Scientist: The target is a (2Fe-2S)-binding protein from a Bdellovibrionales bacterium: MSSTVKKPKEKPILFLPQEIEVKADSNSTLLEVALRHRVDLNHSCGGMGSCTTCRVFVLEGIESLGPRSELELERAEERYFADNERLSCQIAALPGLVVRIPSSSTS

The starting nanobody, numbered sequentially along its chain, is: DVQLQASGGGSVQAGGSLRLSCVASQNISIFDAMGWYRQVPGSQRERVALILRTRTLYAGSVEGRFTISRDNAKNSIYLQMNNLKPEDSAVYYCRALIETGYWGQGTQVTVSS

Structure prediction before any mutation:
């Protein structure tokens, strides 16, 4: 027990296209972590999952997110989400995620 | 659709070098990132190196030994692998990142002790 290595190798989260790396926080949603670090990510419904403006493309780490919940699945089906399209307000900010934020310049 | 073709793998003794190439079917300047990943049987693919528009990222296990580079004119990225170790043996895949990730076919790297 002595001299425990307390530096677990946690891979940061990478937001694209901004190229911003942030520390993971499994107790928060990806949206919450993005906003805390000033990553520009739309969220019209305030993270309640009733809209799709907080959607992201998950490029790495989708395996650790698990399947969509019933709420997220409903939105994904309504909007024809690709398999890697997830709602950042509905997924945990896990280590090693690489996500691409869709353009917000048009609605 | 994007097609990626990785090449340059092979067998080499520990301490040796190899250079991998990945050629894309379209202009690579459109991607947010391109990278190299590797996989041994029974494990998940791990990212080895990523080249972004403004920076590069490396896995800690290869930092200082591997160098990723890009040549937009040839629609290619490269991975220069120096001081190879048996632990580097894997199938190496290139990948291009935009809204979806596109994978190449992979190239085998085998490092014998």
């Amino acid at each position: 027990m002595s001299s425990t290595v307390k530096k677990p190798k946690e891979k940061p989260i990478l937001f694209l296209p901004q190229e911003i790396e942030v520390k993971a926080d499994s107790n928060s949603t990806l949206l919450e972590v993005a906003l805390r670090h000033r990553v520009d990510l739309n969220h019209s419904c305030g993270g309640m999952g009733s809209c799709t403006t907080c959607r992201v493309f998950v490029l790495e780490g989708i395996e650790s997110l698990g399947p969509r919940s019933e709420l997220e699945l409903e939105r994904a089906e309504e909007r024809y989400f690709a398999d890697n399209e997830r709602l950042s307000c509905q997924i945990a900010a896990l280590p090693g995620l690489v996500v691409r934020i869709p353009s917000s310049s048009t609605s | 659709d994007v097609q990626l073709q990785a090449s340059g793998g092979g067998s080499v003794q520990a301490g040796g070098s190899l250079r991998l190439s990945c050629v894309a079917s379209q202009n690579i300047s459109i991607f947010d990132a391109m990278g190299w990943y590797r996989q041994v049987p029974g494990s998940q693919r791990e990212r080895v190196a990523l080249i972004l528009r403004t920076r590069t990222l490396y896995a800690g296990s290869v930092e200082g030994r591997f160098t990723i580079s890009r040549d937009n004119a040839k629609n290619s990225i490269y991975l220069q692998m120096n001081n190879l170790k048996p632990e580097d043996s894997a199938v190496y895949y290139c990948r291009a990142l935009i809204e979806t990730g596109y994978w190449g076919q992979g190239t085998q790297v085998t490092v014998s002790s």

Colleague: All the structures and binding effects here are computed predictions rather than measurements.

Scientist: What happens with Leu97→Tyr, in the binder's CDR3?

Colleague: That candidate ranks worse than the starting design, which remains the incumbent. Leucine rests against the target's Leu59. Tyrosine keeps that contact and adds a hydrogen bond to the target's Glu60, while binder Leu52 gains contact with target Leu14. These gains don't explain the decline.

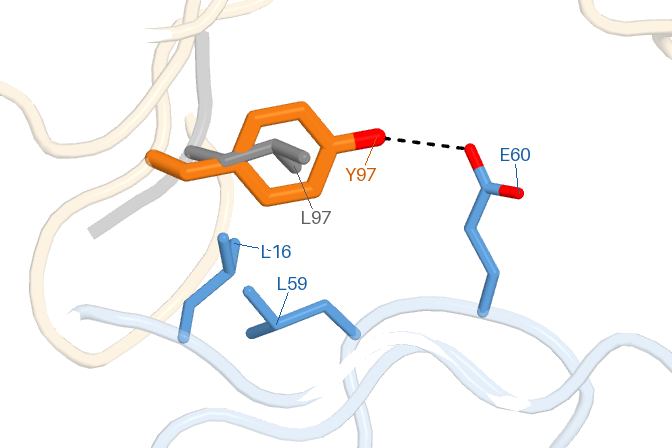
Leu97→Tyr near target Leu16, Leu59 and Glu60, with the old side chain gray, the new one orange and target residues blue. Only one of the repeated predictions is pictured each time, with dashes for its possible hydrogen bonds; only those that persist from model to model count as bonds in the text.

Scientist: How about Leu52→Asn, in CDR2?

Colleague: It is far inferior by the score. Leucine lies against the target's Glu19, but with asparagine the binder has no reliable predicted placement. There are no new contacts to inspect, though a short polar amide may be a poor substitute for a nonpolar surface here.

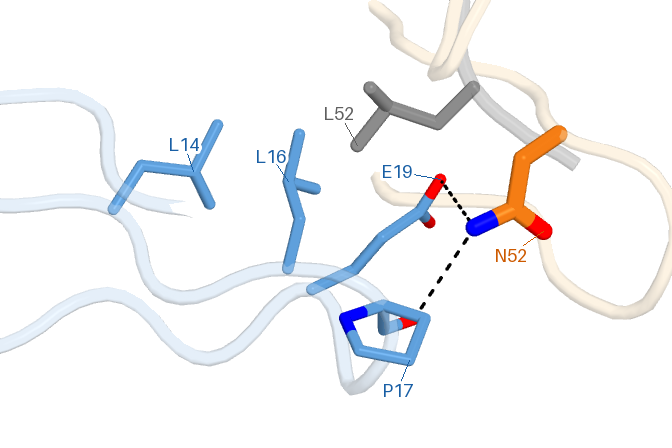
Leu52→Asn with target Leu14, Leu16, Pro17 and Glu19.

Scientist: And Ala33→Arg, in CDR1?

Colleague: This ranks far worse, so alanine stays. Its methyl group only grazes the target's Leu16, and the arginine version gives no trustworthy complex. A long, charged side chain may be hard to accommodate beside that hydrophobic residue.

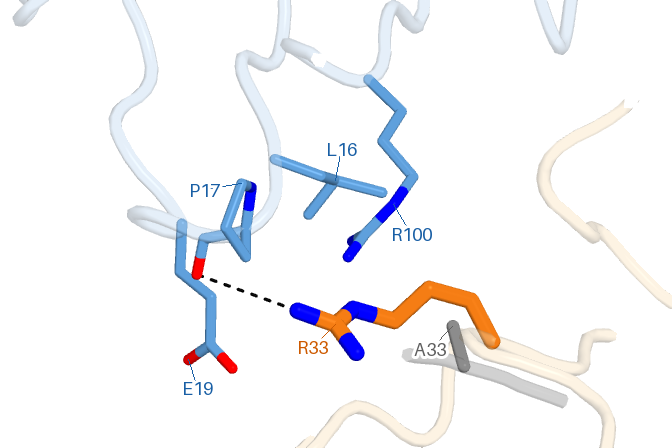
Ala33→Arg with target Leu16, Pro17, Glu19 and Arg100.

Scientist: What do Glu99→Tyr and Thr100→Ile do together in CDR3?

Colleague: The pair is superior by the score and becomes the incumbent. Glu99 touches the target's Phe57 and makes a backbone hydrogen bond to its Asn84. Tyrosine keeps both, extends against target Arg100 and Pro102, and hydrogen-bonds to that arginine. Binder position 100 only brushes target Leu59 and Asn84 with either side chain. Elsewhere, binder Leu52 picks up target Leu14. The aromatic ring's broader coverage is a plausible source of the gain, but the two mutations aren't separated.

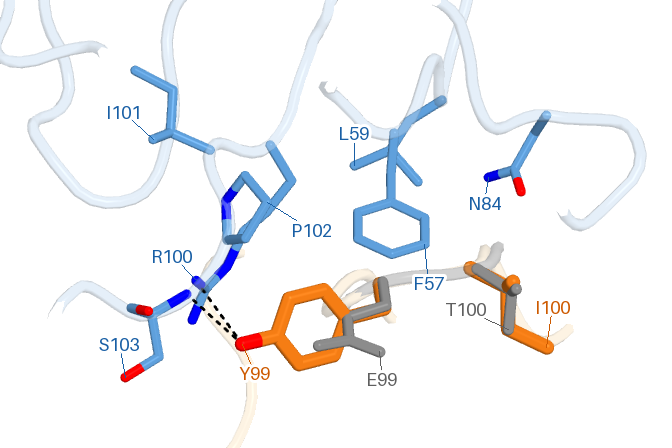
Glu99→Tyr and Thr100→Ile with target residues including Phe57, Asn84, Arg100 and Pro102.

Scientist: What about Leu52→Ile with Arg55→Lys, both in CDR2?

Colleague: The candidate ranks far worse than the incumbent. Leu52 covers the target's Leu14 and Glu19, and Arg55 forms a salt bridge with its Glu21. After the swaps, the binder's position is uncertain. Isoleucine branches nearer the backbone, and lysine keeps the charge without arginine's broad hydrogen-bonding group. Either difference could matter.

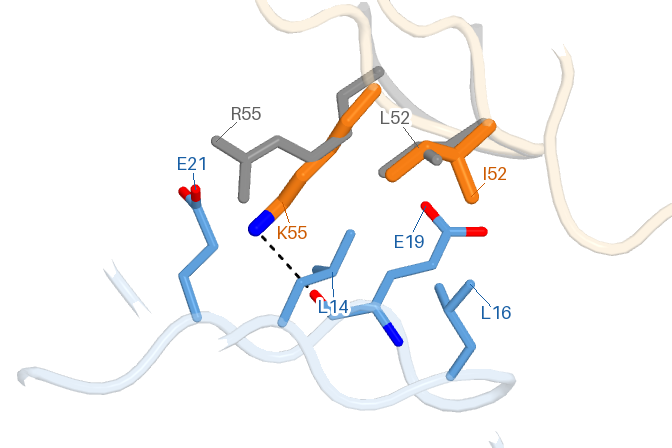
Leu52→Ile and Arg55→Lys with target Leu14, Leu16, Glu19 and Glu21.

Scientist: How does Asp32→Tyr in CDR1 fare alongside Tyr99→Ala?

Colleague: By the score, it is far inferior. Tyr32 still meets the target's Pro17 and Arg100, but loses aspartate's salt bridge to that arginine and its contact with target Leu16. Ala99 retains only the backbone hydrogen bond to target Asn84, giving up everything the ring provides. Binder Leu57 gains contact with target Leu14. Both mutations weaken the modelled hold on Arg100, so I can't divide the blame.

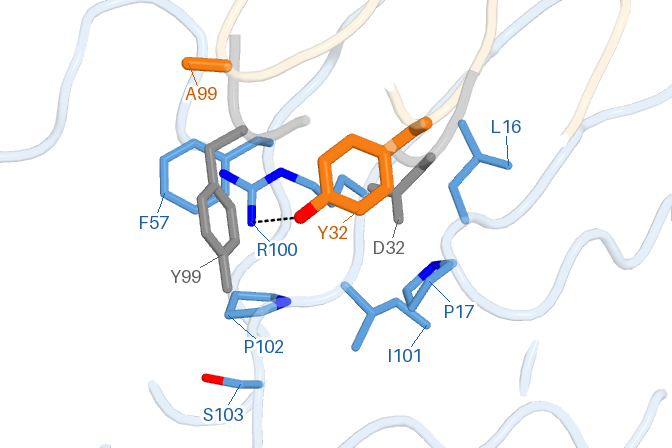
Asp32→Tyr and Tyr99→Ala with target residues including Leu16, Pro17, Phe57, Arg100 and Pro102.

Scientist: And Leu57→Gly, in the binder's CDR2?

Colleague: It ranks about the same, and the incumbent keeps its leucine. That side chain just skims the target's Leu14 and Glu21, while glycine makes no lasting contact. Binder Arg55 loses its salt bridge to target Glu21 and leans on target Glu19 instead. Neither the leucine nor that salt bridge appears essential in this setting.

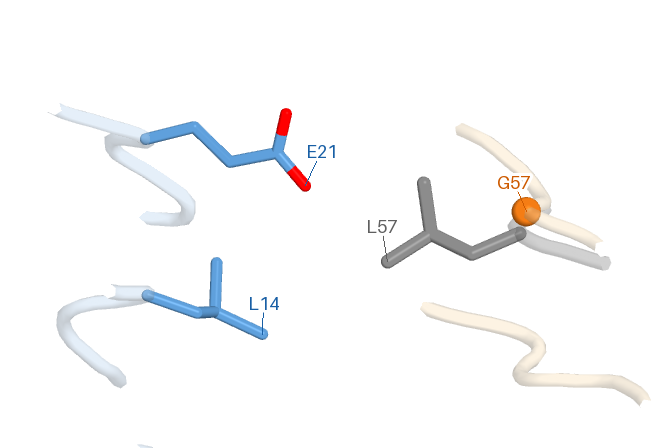
Leu57→Gly with target Leu14 and Glu21.

Scientist: What does Leu52→Met do?

Colleague: This one ranks better and takes over as the incumbent. Methionine keeps leucine's contacts with the target's Leu14 and Glu19 and also reaches its Leu16. Binder Arg55 adds a backbone hydrogen bond to Glu19. A flexible, unbranched, nonpolar chain probably follows this strand surface more closely, supplying hydrophobic contact that asparagine could not.

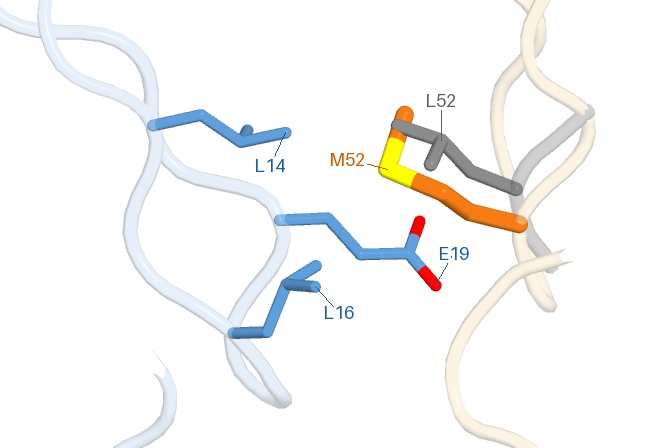
Leu52→Met with target Leu14, Leu16 and Glu19.

Scientist: How does Thr54→Asn, also in CDR2, compare?

Colleague: It is level with the incumbent by the score, so threonine stays. Both residues sit against the target's Glu19 and make a backbone hydrogen bond to it. Asparagine drops threonine's side-chain hydrogen bond at no evident cost, which suggests the backbone interaction matters more.

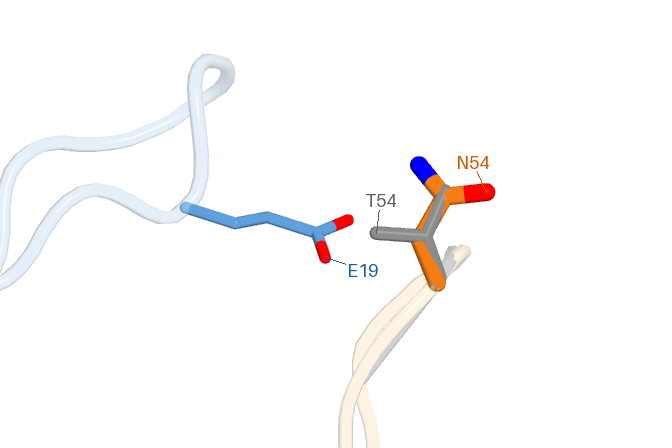
Thr54→Asn with target Glu19.

Scientist: What about Ile98→Ser, in CDR3?

Colleague: The candidate is superior by the score, making it the new incumbent. Both side chains have only glancing contact with the target's Leu59 and Arg100, and binder Asp32 loses its contact with target Pro17. The contacts don't account for the gain. A small polar residue might simply suit a position that buries little against the target.

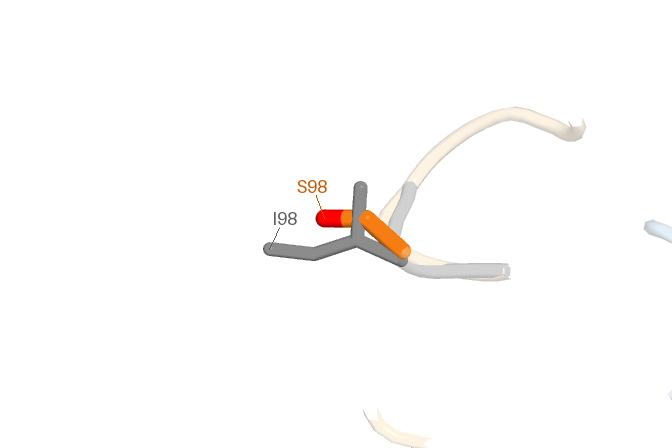
Ile98→Ser, with no target residue close enough to be drawn.

Scientist: And Asp32→Trp combined with Ser98→Gln?

Colleague: Together they rank far worse. Trp32 still touches the target's Arg100 but cannot form the salt bridge, and it trades target Leu16 for Pro17. Gln98 gains a backbone hydrogen bond to Arg100, where serine makes only slight contact. Meanwhile, binder Tyr99 comes away from target Phe57 and Pro102. The new bond apparently doesn't offset those losses.

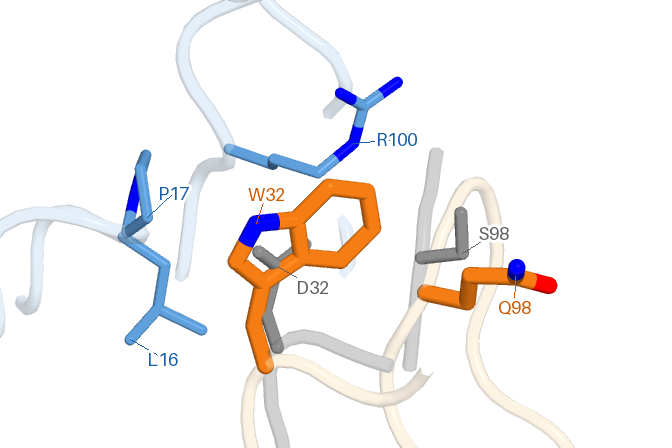
Asp32→Trp and Ser98→Gln with target Leu16, Pro17 and Arg100.

Scientist: What does Asp32→Trp do alone?

Colleague: It too is far inferior to the incumbent by the score, so tryptophan is enough to cause a large drop without the glutamine. It lies against the target's Arg100, but the salt bridge and the contact with target Leu16 are gone, and binder Tyr99 loses target Pro102. The bulky ring probably costs both a charge pairing and a good fit for the nearby CDR3.

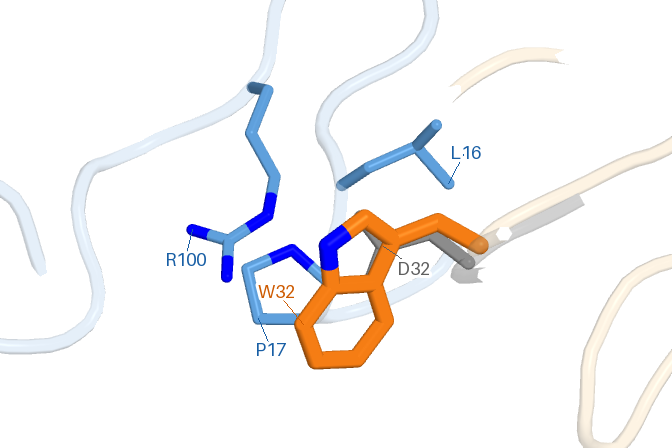
Asp32→Trp with target Leu16, Pro17 and Arg100.

Scientist: How about Met52→Trp?

Colleague: That ranks far worse. Tryptophan keeps methionine's contacts with the target's Leu14, Leu16 and Glu19 and adds Ile20. Binder Ala33 and Leu97 also meet target Leu16, and binder Asp32 regains target Pro17. However, binder Arg55 loses its backbone hydrogen bond to Glu19, and binder Leu57 leaves target Glu21. I infer that the rigid ring displaces CDR2 from the target strand, so the extra contact doesn't mean a better fit.

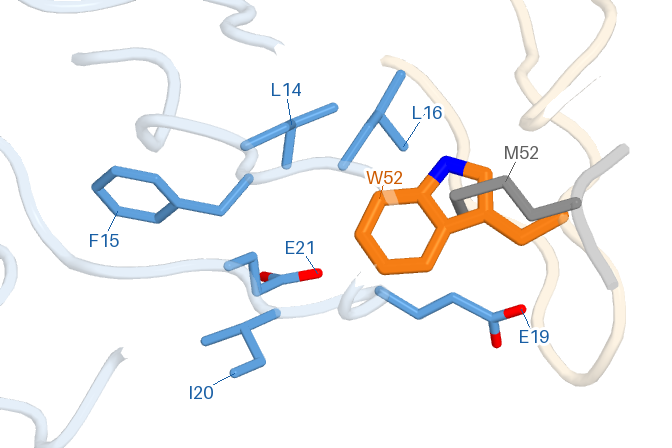
Met52→Trp with target residues including Leu14, Leu16, Glu19, Ile20 and Glu21.

Scientist: What happens with Asp32→Ala and Met52→Arg?

Colleague: The score places this candidate far below the incumbent, and no dependable binding arrangement emerges. Alanine removes the charge that pairs with the target's Arg100, while arginine brings a charge to where methionine covers target Leu14 and Leu16. Either could be disruptive, and the pair doesn't tell us which.

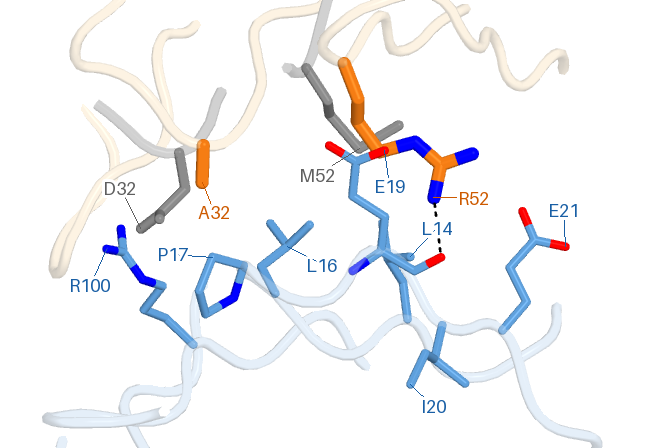
Asp32→Ala and Met52→Arg with target residues including Leu14, Leu16, Glu19 and Arg100.

Scientist: And Arg95→Glu with Ser98→Leu, both in CDR3?

Colleague: This combination is inferior by the score. Arg95 hydrogen-bonds to the backbone of the target's Leu59 and forms a salt bridge with its Glu60. Glutamate loses both and sets a negative charge beside Glu60. Leu98, like serine, hardly engages the target. Binder Asp32 regains target Pro17, while binder Tyr99 loses target Pro102. Repulsion is a reasonable suspect, though the leucine may contribute.

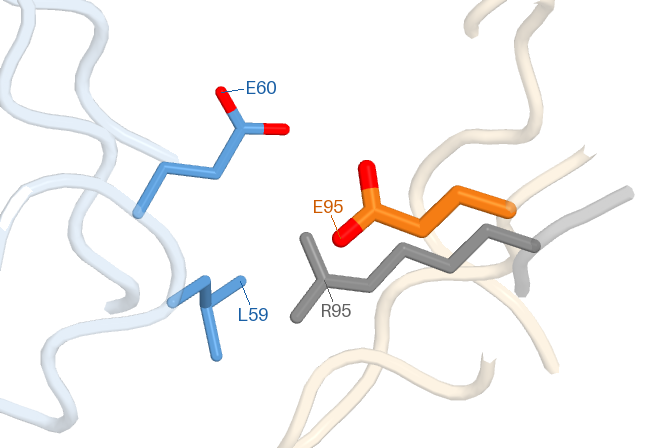
Arg95→Glu with target Leu59 and Glu60.

Scientist: How does Arg95→His fare?

Colleague: It ranks worse, and arginine stays. Histidine scarcely reaches the target's Glu60 and makes neither the salt bridge nor the hydrogen bond to target Leu59. It is shorter and mostly uncharged at neutral pH, so this position seems to need arginine's reach and positive charge, beyond merely avoiding an acid.

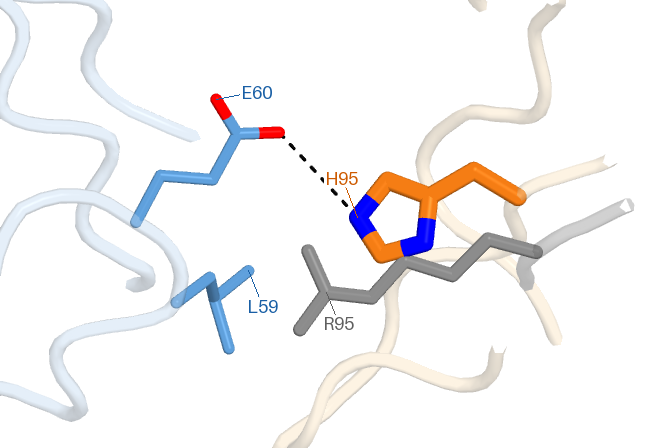
Arg95→His with target Leu59 and Glu60.

Scientist: What about Leu50→Trp in CDR2, together with Leu97→Asn?

Colleague: The candidate is far inferior by the score. Leu50 only brushes the target's Leu14, whereas tryptophan presses against target Leu14, Leu16 and Val98. Asn97 still touches target Leu59. But binder Met52 loses target Leu16, binder Leu57 loses target Glu21, and binder Arg95 loses its salt bridge to target Glu60. The ring may crowd out existing contacts, or asparagine may be too polar for Leu59; the effects aren't separated.

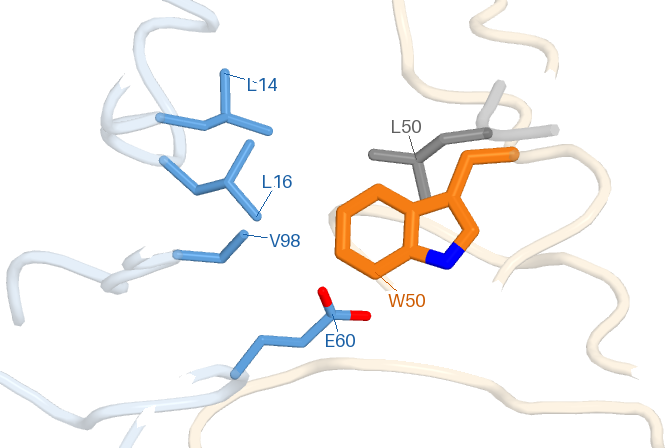
Leu50→Trp with target Leu14, Leu16, Glu60 and Val98.

Scientist: And Asp32→Gln?

Colleague: It ranks worse than the incumbent. Glutamine stays against the target's Arg100 and hydrogen-bonds to it, while shifting from target Leu16 to Pro17. A neutral hydrogen bond apparently can't replace aspartate's salt bridge, which fits the decline in every candidate that changes this residue.

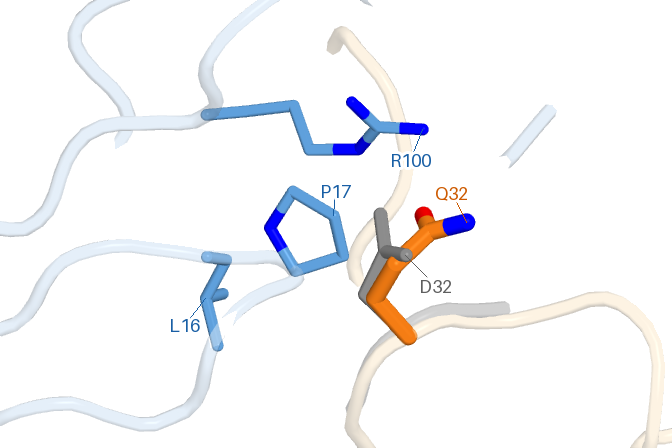
Asp32→Gln with target Leu16, Pro17 and Arg100.

Scientist: Which design is best overall?

Colleague: The one carrying Leu52→Met, Ile98→Ser, Glu99→Tyr and Thr100→Ile. It ranks far better than the start, and its interface is predicted with confidence. Its sequence is: DVQLQASGGGSVQAGGSLRLSCVASQNISIFDAMGWYRQVPGSQRERVALIMRTRTLYAGSVEGRFTISRDNAKNSIYLQMNNLKPEDSAVYYCRALSYIGYWGQGTQVTVSS

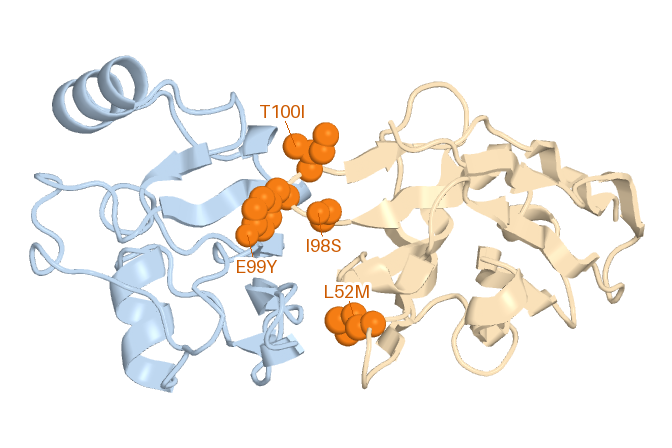
The whole final complex, with the target pale blue, the binder pale orange and side chains that differ from the start as orange spheres.

Scientist: So what does this target want from a binder?

Colleague: The predictions favor matched charges around well-fitted hydrophobic contacts. Binder Asp32 pairs with target Arg100, and binder Arg95 engages target Glu60 and the Leu59 backbone. The framework's Tyr37 and Arg47 also hold Glu60, though no candidate varies them.

In CDR2, they favor flexible, nonpolar Met52 across target Leu14, Leu16 and Glu19, with backbone hydrogen bonds from binder positions 53 to 55 to Glu19. Binder Arg55 pairs with target Glu21, but that link looks less critical, and binder positions 54 and 57 tolerate the substitutions tried.

In CDR3, they favor Leu97 against target Leu59, a small serine at 98, and aromatic Tyr99 across target Phe57, Arg100 and Pro102, with hydrogen bonds to Asn84 and Ser103. The tyrosine's benefit is seen only together with binder Ile100.

On the binder, the predictions argue against removing the charge at 32 or 95, or placing arginine at 33, asparagine or tryptophan at 52, or tyrosine at 97. Above all, they discourage large rings that add contacts at the expense of those already in place.